Mutations in a minibinder against an HTH arsR-type domain-containing protein

The target is an HTH arsR-type domain-containing protein.

Target sequence: MSKQELPLVDAGQACCAPLVCAPLTEAEAGELAPLFKAIGDPVRLRLLSLIACHEGGEACVCDLTDAFELTPPTISHHLKVLKQAGLIDSQRRGTWVYYWLNPGVLERLSAVLGPRALVSA

Starting binder sequence: SNLSPKERKRAKKRIAELERQIERIYKRLDKTFAQIQELEKRVEEAKAAGDKKRARELSFLLAIAYAIFMKLDDVDVDKLDELKELRRAL

This is the structural model for those sequences.
């Protein structure tokens, strides 16, 4: 009970409810918004899902290209957008390039959308 | 890191060089991708108009643009791999 240490915003008259969790700061929103922009495309969402669902969490570029009726340059373009945003990474292994989700990126995204602080009663 | 001061200086210099090279490659990738999209549109327009000669000519140019794009992308992947390795060493 006395563990409720939430700072209360000056509520003034009736128009303001107190905060029940920590909202994003300007800096946090600035770091996260490019990730959501990169995700906000049907092809890129499917690419992320396909990468995450491959055994071992890694997908070869050939597997990704084969899953679509899109040209290799189009697939490579979308992968570049995801990589530049920091959502995925890649490495050449012999002839083939492999892609995976960056560690912790899903946690960062889900933390924004769910409760960030819980009040203990 | 286990790098000597001299090795760290050399790595930082190489990182800066790679960053410049990657920036130039990205500009070329963006330009070439836009060209591919335009050529794909023009190929489809020529096919719809029944202009088989023009469709074939445009398809040849499209194939060249594809090859250029895929080569640039390949080089980009290799340079990004090197950049990542150097950054991990620091």
């Amino acid at each position: 009970m006395s563990k409720q240490e939430l700072p209360l915003v000056d509520a003034g008259q009736a128009c303001c409810a107190p905060l029940v969790c920590a909202p994003l700061t300007e800096a946090e929103a600035g770091e996260l918004a490019p990730l959501f922009k990169a995700i906000g495309d049907p092809v890129r969402l499917r690419l992320l899902s396909l990468i995450a669902c491959h055994e071992g969490g890694e997908a070869c570029v050939c597997d990704l290209t084969d899953a679509f009726e899109l040209t290799p340059p189009t697939i490579s373009h979308h992968l570049k957008v995801l990589k530049q945003a920091g959502l995925i990474d890649s490495q050449r292994r012999g002839t083939w390039v492999y892609y995976w989700l960056n560690p912790g990126v899903l946690e960062r995204l889900s933390a924004v959308l769910g409760p960030r602080a819980l009040v203990s009663a | 890191s286990n790098l000597s001061p001299k090795e760290r200086k050399r790595a930082k210099k190489r990182i800066a060089e790679l960053e410049r090279q990657i920036e130039r490659i990205y500009k070329r990738l963006d330009k070439t991708f836009a060209q591919i999209q335009e050529l794909e549109k023009r190929v489809e327009e020529a096919k719809a108009a029944g202009d088989k000669k023009r469709a074939r000519e445009l398809s040849f140019l499209l194939a060249i643009a594809y090859a250029i794009f895929m080569k640039l992308d390949d080089v980009d992947v290799d340079k990004l791999d090197e950049l990542k390795e150097l950054r991990r060493a620091l």

Every structure and every effect on binding described here is computed rather than measured.

Step 1. Does L80F+D81F cost us anything in binding to the target?

Prediction: Yes, a great deal of binding is lost. In the starting binder, our parent sequence, L80 rests against target K83 and D81 hydrogen-bonds to the backbone of target R92. Phenylalanine's side chain cannot make that bond, which may explain why the variant has no reliable placement, though either mutation could be responsible.

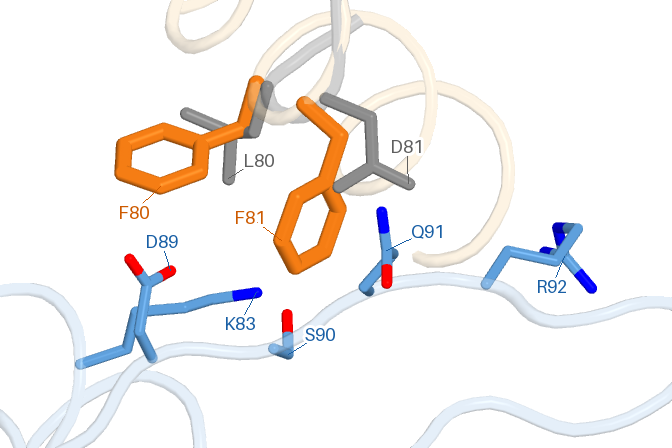
L80F+D81F laid onto the parent's pose near target K83 and R92, with old side chains gray, new ones orange and target residues blue. In every panel, a dashed line is a polar contact in that particular model; only those that persist from model to model count as bonds in the text.

Step 2. Does D73F weaken or strengthen binding to the target?

Prediction: Neither; it's about steady. D73, on the binder's second helix, only grazes target S76, whereas phenylalanine packs against it. The added contact brings no clear benefit, so the parent sequence stays.

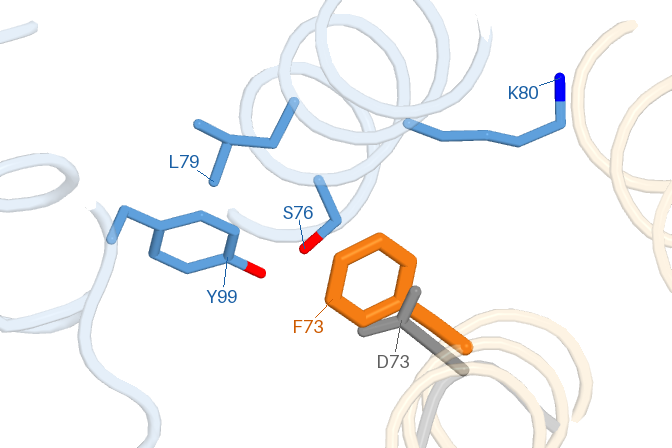
D73F beside target S76, L79, K80 and Y99.

Step 3. Does Y26E+D74K hurt binding?

Prediction: Yes, it hurts. In the parent sequence, Y26 on the first helix lies against target K80 and Q84, and D74 forms a salt bridge with target R92. The variant's position is uncertain. Lysine could repel the arginine, but its effect cannot be separated from that of Y26E.

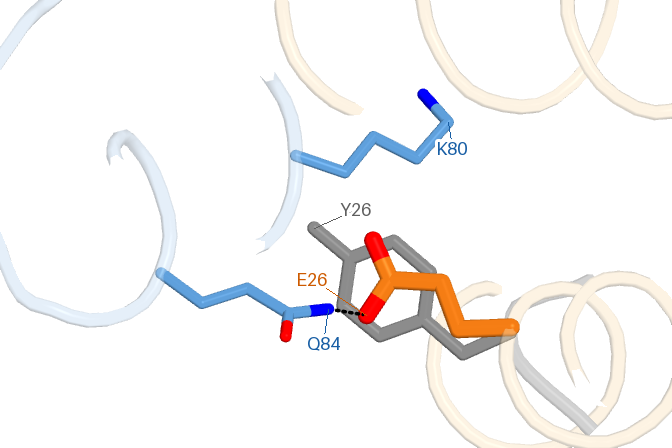
Y26E with target K80 and Q84.

Step 4. Does K84Y weaken the interaction between the binder and the target?

Prediction: Yes, it weakens it greatly. Binder K84, on the second helix, makes a salt bridge with target D89 and a hydrogen bond to the backbone of target S90. With tyrosine, no convincing complex emerges, probably because a neutral ring cannot replace lysine's flexible, positively charged tip.

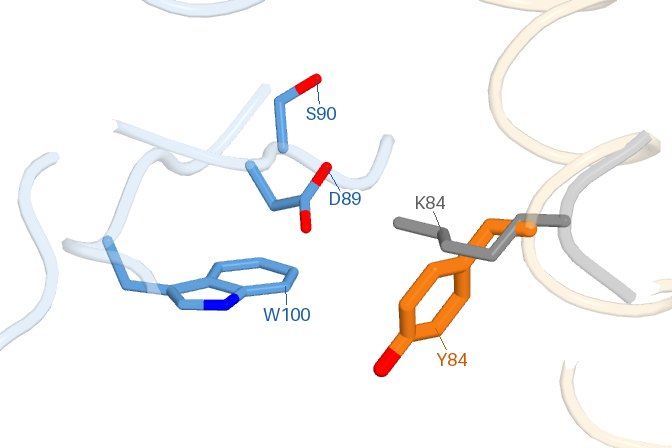
K84Y near target D89, S90 and W100.

Step 5. Does Y26T+L29E make the binder stick better to the target?

Prediction: No, it makes binding worse. Binder Y26 and L29 both lean on target K80, and Y26 also reaches target Q84. A short threonine and a charged glutamate may offer less nonpolar surface to the lysine's carbon chain, but the modelled complex is too uncertain to confirm this.

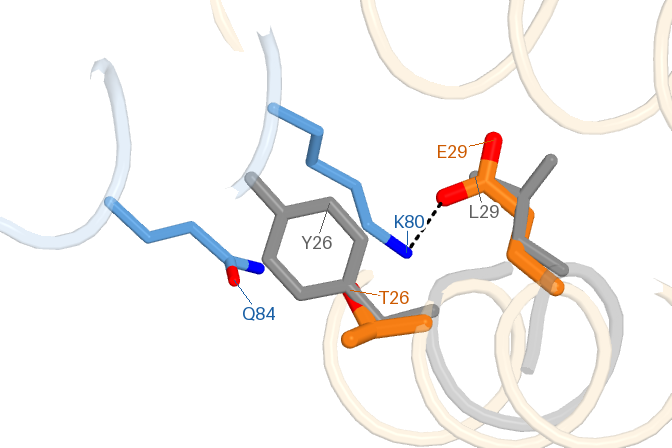
Y26T+L29E alongside target K80 and Q84.

Step 6. Would D73N tighten or loosen the grip on the target?

Prediction: Loosen it. Binder D73 merely brushes target S76, yet its neutral counterpart leaves the binder without a dependable placement. The contacts do not explain this, and neither does charge alone, since D73F is tolerated.

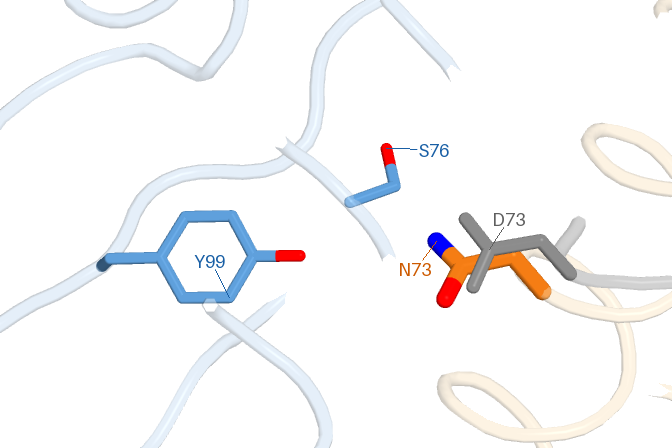
D73N next to target S76 and Y99.

Step 7. Does F69I+V77D cost us any binding?

Prediction: Yes, the loss is large. On the binder's second helix, F69 sits against target P73 and S76, and V77 against target V97. The variant cannot be placed with confidence. Removing the ring and putting a charge into a hydrophobic contact are both plausible causes.

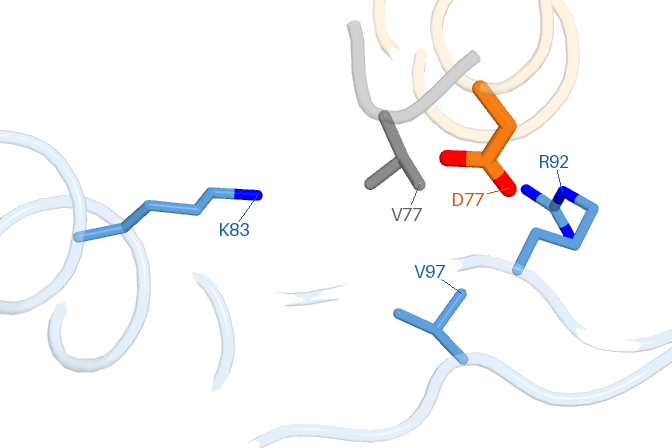
V77D laid onto the parent's pose, with target K83, R92 and V97.

Step 8. Does D30Y weaken or strengthen binding to the target?

Prediction: It weakens binding. D30, on the binder's first helix, pairs its negative charge with target K80. Tyrosine cannot keep that salt bridge, a likely reason for the decline, although its own contacts remain unresolved.

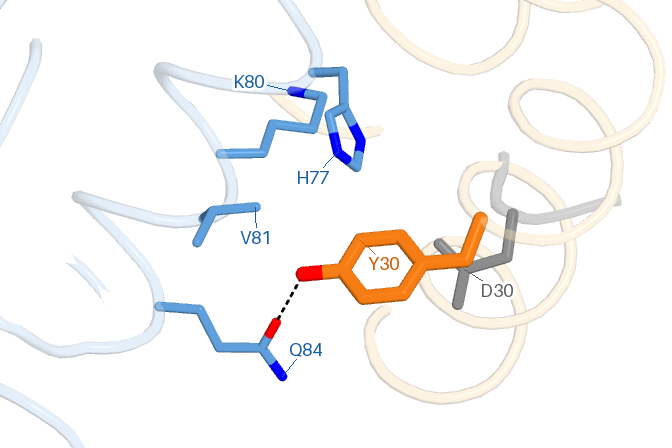
D30Y among target H77, K80, V81 and Q84.

Step 9. Does D78N+D81E hurt binding?

Prediction: Yes, binding suffers. Both binder residues hold target R92, D78 through a salt bridge and D81 through a hydrogen bond to its backbone. The variant has no well-defined bound position. These conservative swaps suggest that the charge at 78, the side-chain length at 81, or both matter.

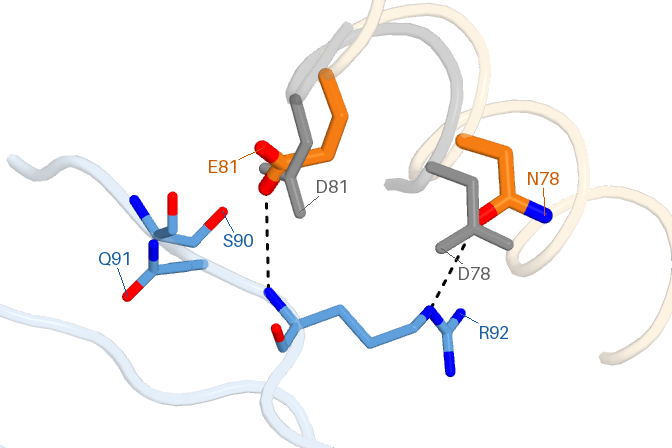
D78N+D81E by target S90, Q91 and R92.

Step 10. Does L80E weaken the interaction between the binder and the target?

Prediction: No, the interaction tightens greatly. Where the binder's leucine only lies against target K83, glutamate forms a salt bridge with it. A complementary charge appears to suit this lysine much better than nonpolar contact does. The L80E variant becomes the parent sequence.

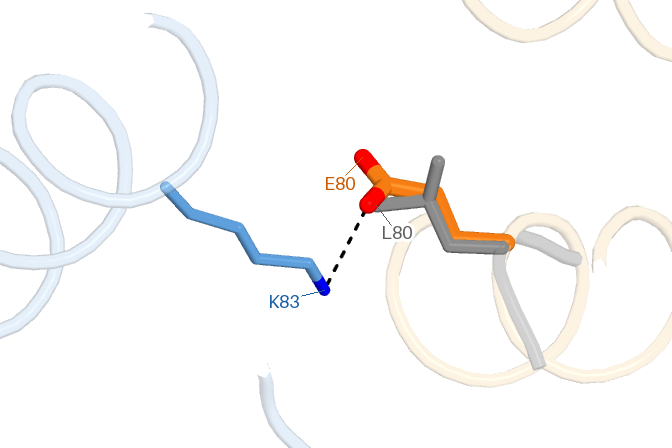
L80E with target K83.

Step 11. Does Y26D+F69W make the binder stick better to the target?

Prediction: No, it makes binding much worse. Binder D26 trades tyrosine's packing for a salt bridge with target K80 and a hydrogen bond to target Q84, and binder E80 also gains a bridge to K80. At binder position 69, tryptophan touches target P73 and S76, where phenylalanine in the current parent touches P73 and H77. Meanwhile, binder M70 loses target P72 and P73, and binder L29 loses target K80. The larger ring may disturb nearby packing, though it is not tested alone. Neither mutation is kept from this step.

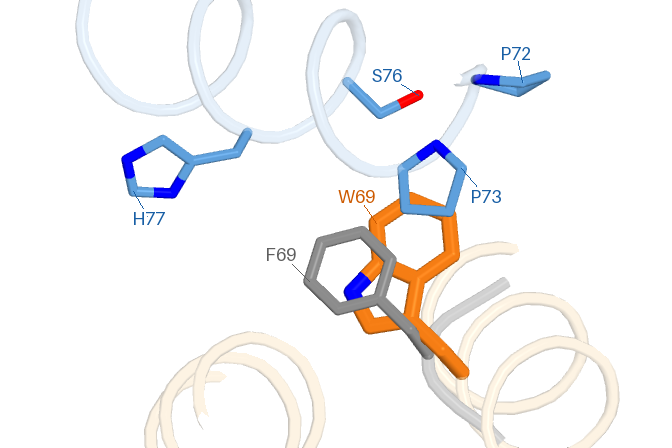
F69W near target P72, P73, S76 and H77.

Step 12. Would E40S tighten or loosen the grip on the target?

Prediction: Loosen it. E40, on the binder's first helix, makes only a glancing contact with target T71, and serine makes no consistent contact. So small a difference does not readily explain the result.

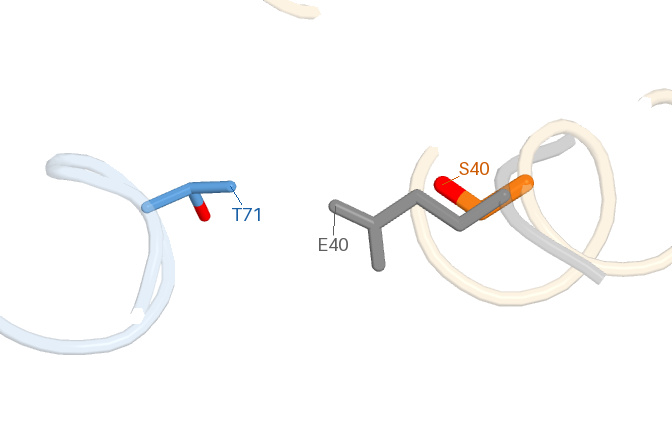
E40S beside target T71.

Step 13. Does D76Y cost us anything in binding?

Prediction: Yes, binding falls sharply. In the current parent sequence, D76 on the second helix forms a salt bridge with target K80. With tyrosine there, no trustworthy arrangement is found, perhaps because the charge is gone or the ring is too bulky.

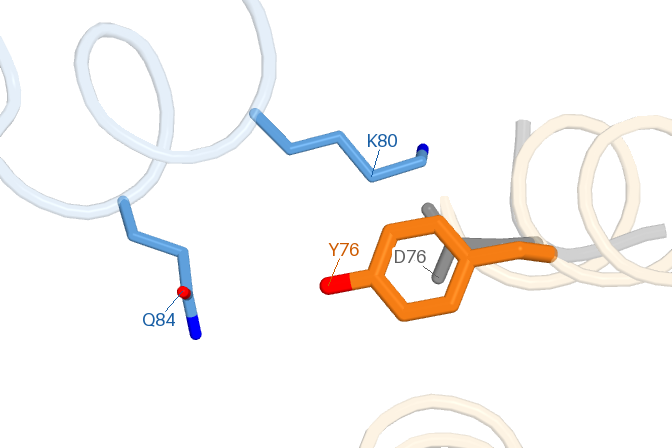
D76Y laid onto the parent's pose, with target K80 and Q84.

Step 14. Does F69D+D73Q weaken or strengthen binding to the target?

Prediction: It weakens binding severely. Binder F69 covers target P73 and H77, while binder D73 now lies against target K80 and bridges to its charge. The variant's contacts are uncertain, but it gives up both the ring and the acid behind those interactions, and either loss could matter.

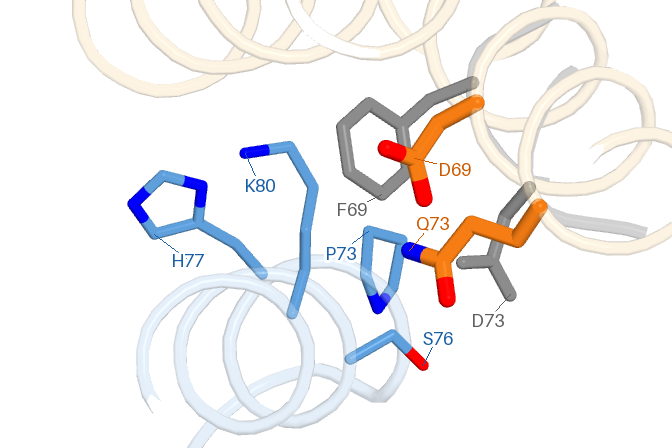
F69D+D73Q with target P73, S76, H77 and K80.

Step 15. Does K84E hurt binding?

Prediction: Yes, it hurts. The binder's lysine links to target D89 and the backbone of target S90, whereas glutamate keeps no lasting contact and may be repelled by D89. Together with K84Y, this points to a preference for a positive hydrogen-bond donor here.

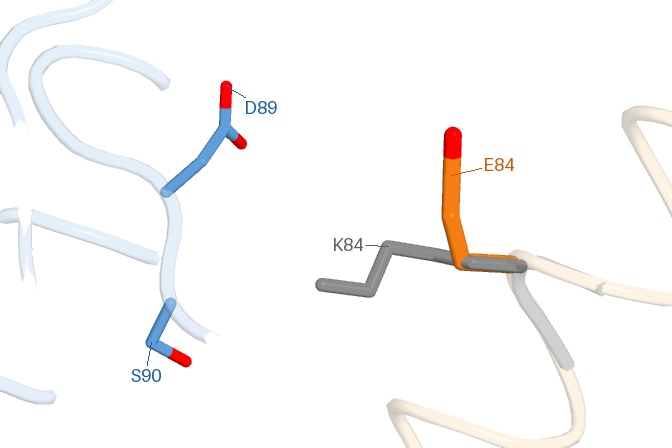
K84E next to target D89 and S90.

Step 16. Does Y26D+D73F weaken the interaction between the binder and the target?

Prediction: No, the interaction tightens. Binder D26 again replaces packing with a salt bridge to target K80 and a hydrogen bond to target Q84. Binder F73 gives up aspartate's bridge to K80 and settles against target S76, while binder E80 picks up a bridge to K80. Other acids may thus free position 73 for packing, but neither mutation can take sole credit. Since Y26D also appears in step 11, F69W looks the likelier cause of that loss. Y26D+D73F joins L80E in the parent sequence.

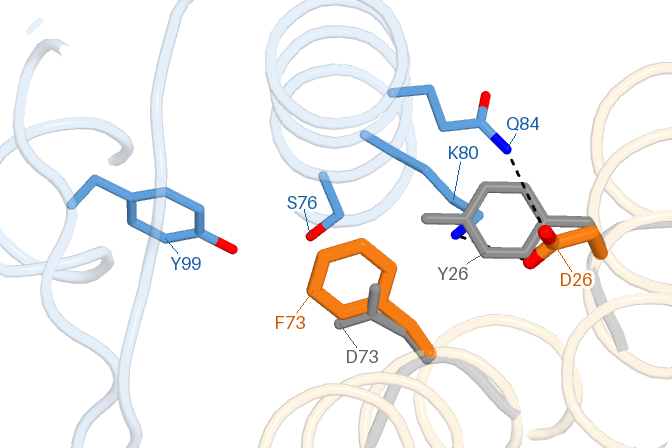
Y26D+D73F among target S76, K80, Q84 and Y99.

Step 17. Does Y66N make the binder stick better to the target?

Prediction: Yes, it improves binding. Y66, on the binder's second helix, contacts target T71 and P73, and asparagine keeps only P73. A smaller polar side chain may fit more easily here, though the contacts alone do not explain the gain. Y66N is kept.

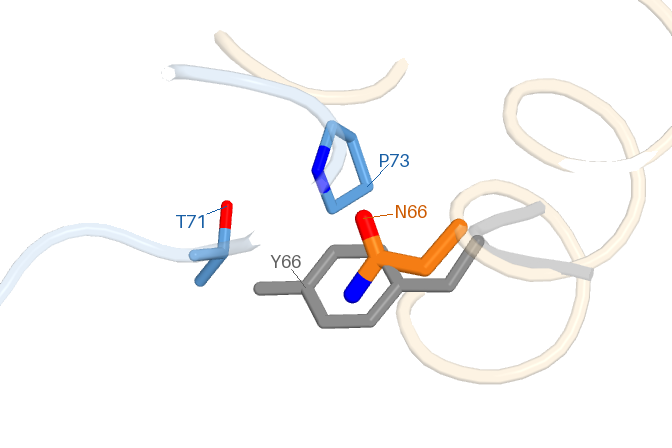
Y66N beside target T71 and P73.

The best design overall carries Y26D+Y66N+D73F+L80E. It is predicted to bind far better than the start, and its interface is modelled with confidence.

Final binder sequence: SNLSPKERKRAKKRIAELERQIERIDKRLDKTFAQIQELEKRVEEAKAAGDKKRARELSFLLAIANAIFMKLFDVDVDKEDELKELRRAL

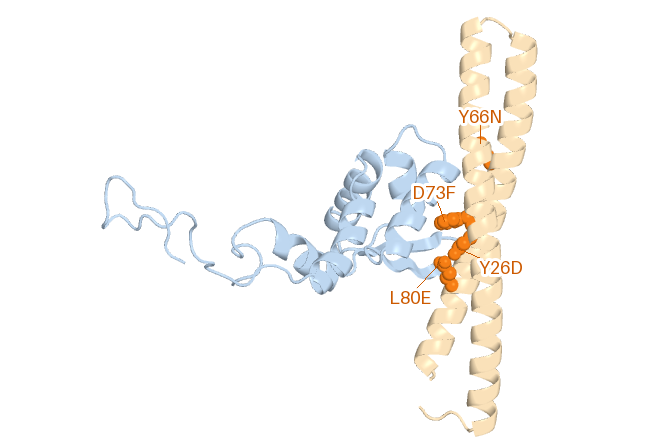
The whole final complex, with the target pale blue, the binder pale orange and side chains that differ from the start as orange spheres.

What does this target want from a binder?

The predictions favor acidic side chains facing the target's basic ones, mostly from the binder's second helix. The clearest case is glutamate at binder position 80, which pairs with target K83 and joins binder D26 and D76 around target K80. Binder D74 and D78 pair with target R92, and binder D81 bonds to its backbone. At binder position 84 the preferred charge reverses, with lysine meeting target D89 and S90.

They also favor hydrophobic packing, with binder F33, F69, M70 and F73 along the target helix from P72 to K80, and binder V77 on target V97. Support for these residues comes mainly from modelled contacts and paired mutations. At binder position 66, asparagine is preferred to tyrosine.

Among the binder mutations, the predictions argue against tyrosine at 30, 76 or 84, glutamate at 84, asparagine at 73 and serine at 40. With less certainty, because the mutations come in pairs, they also discourage replacing F69, putting a charge at 29 or 77, and altering the aspartates that hold target R92.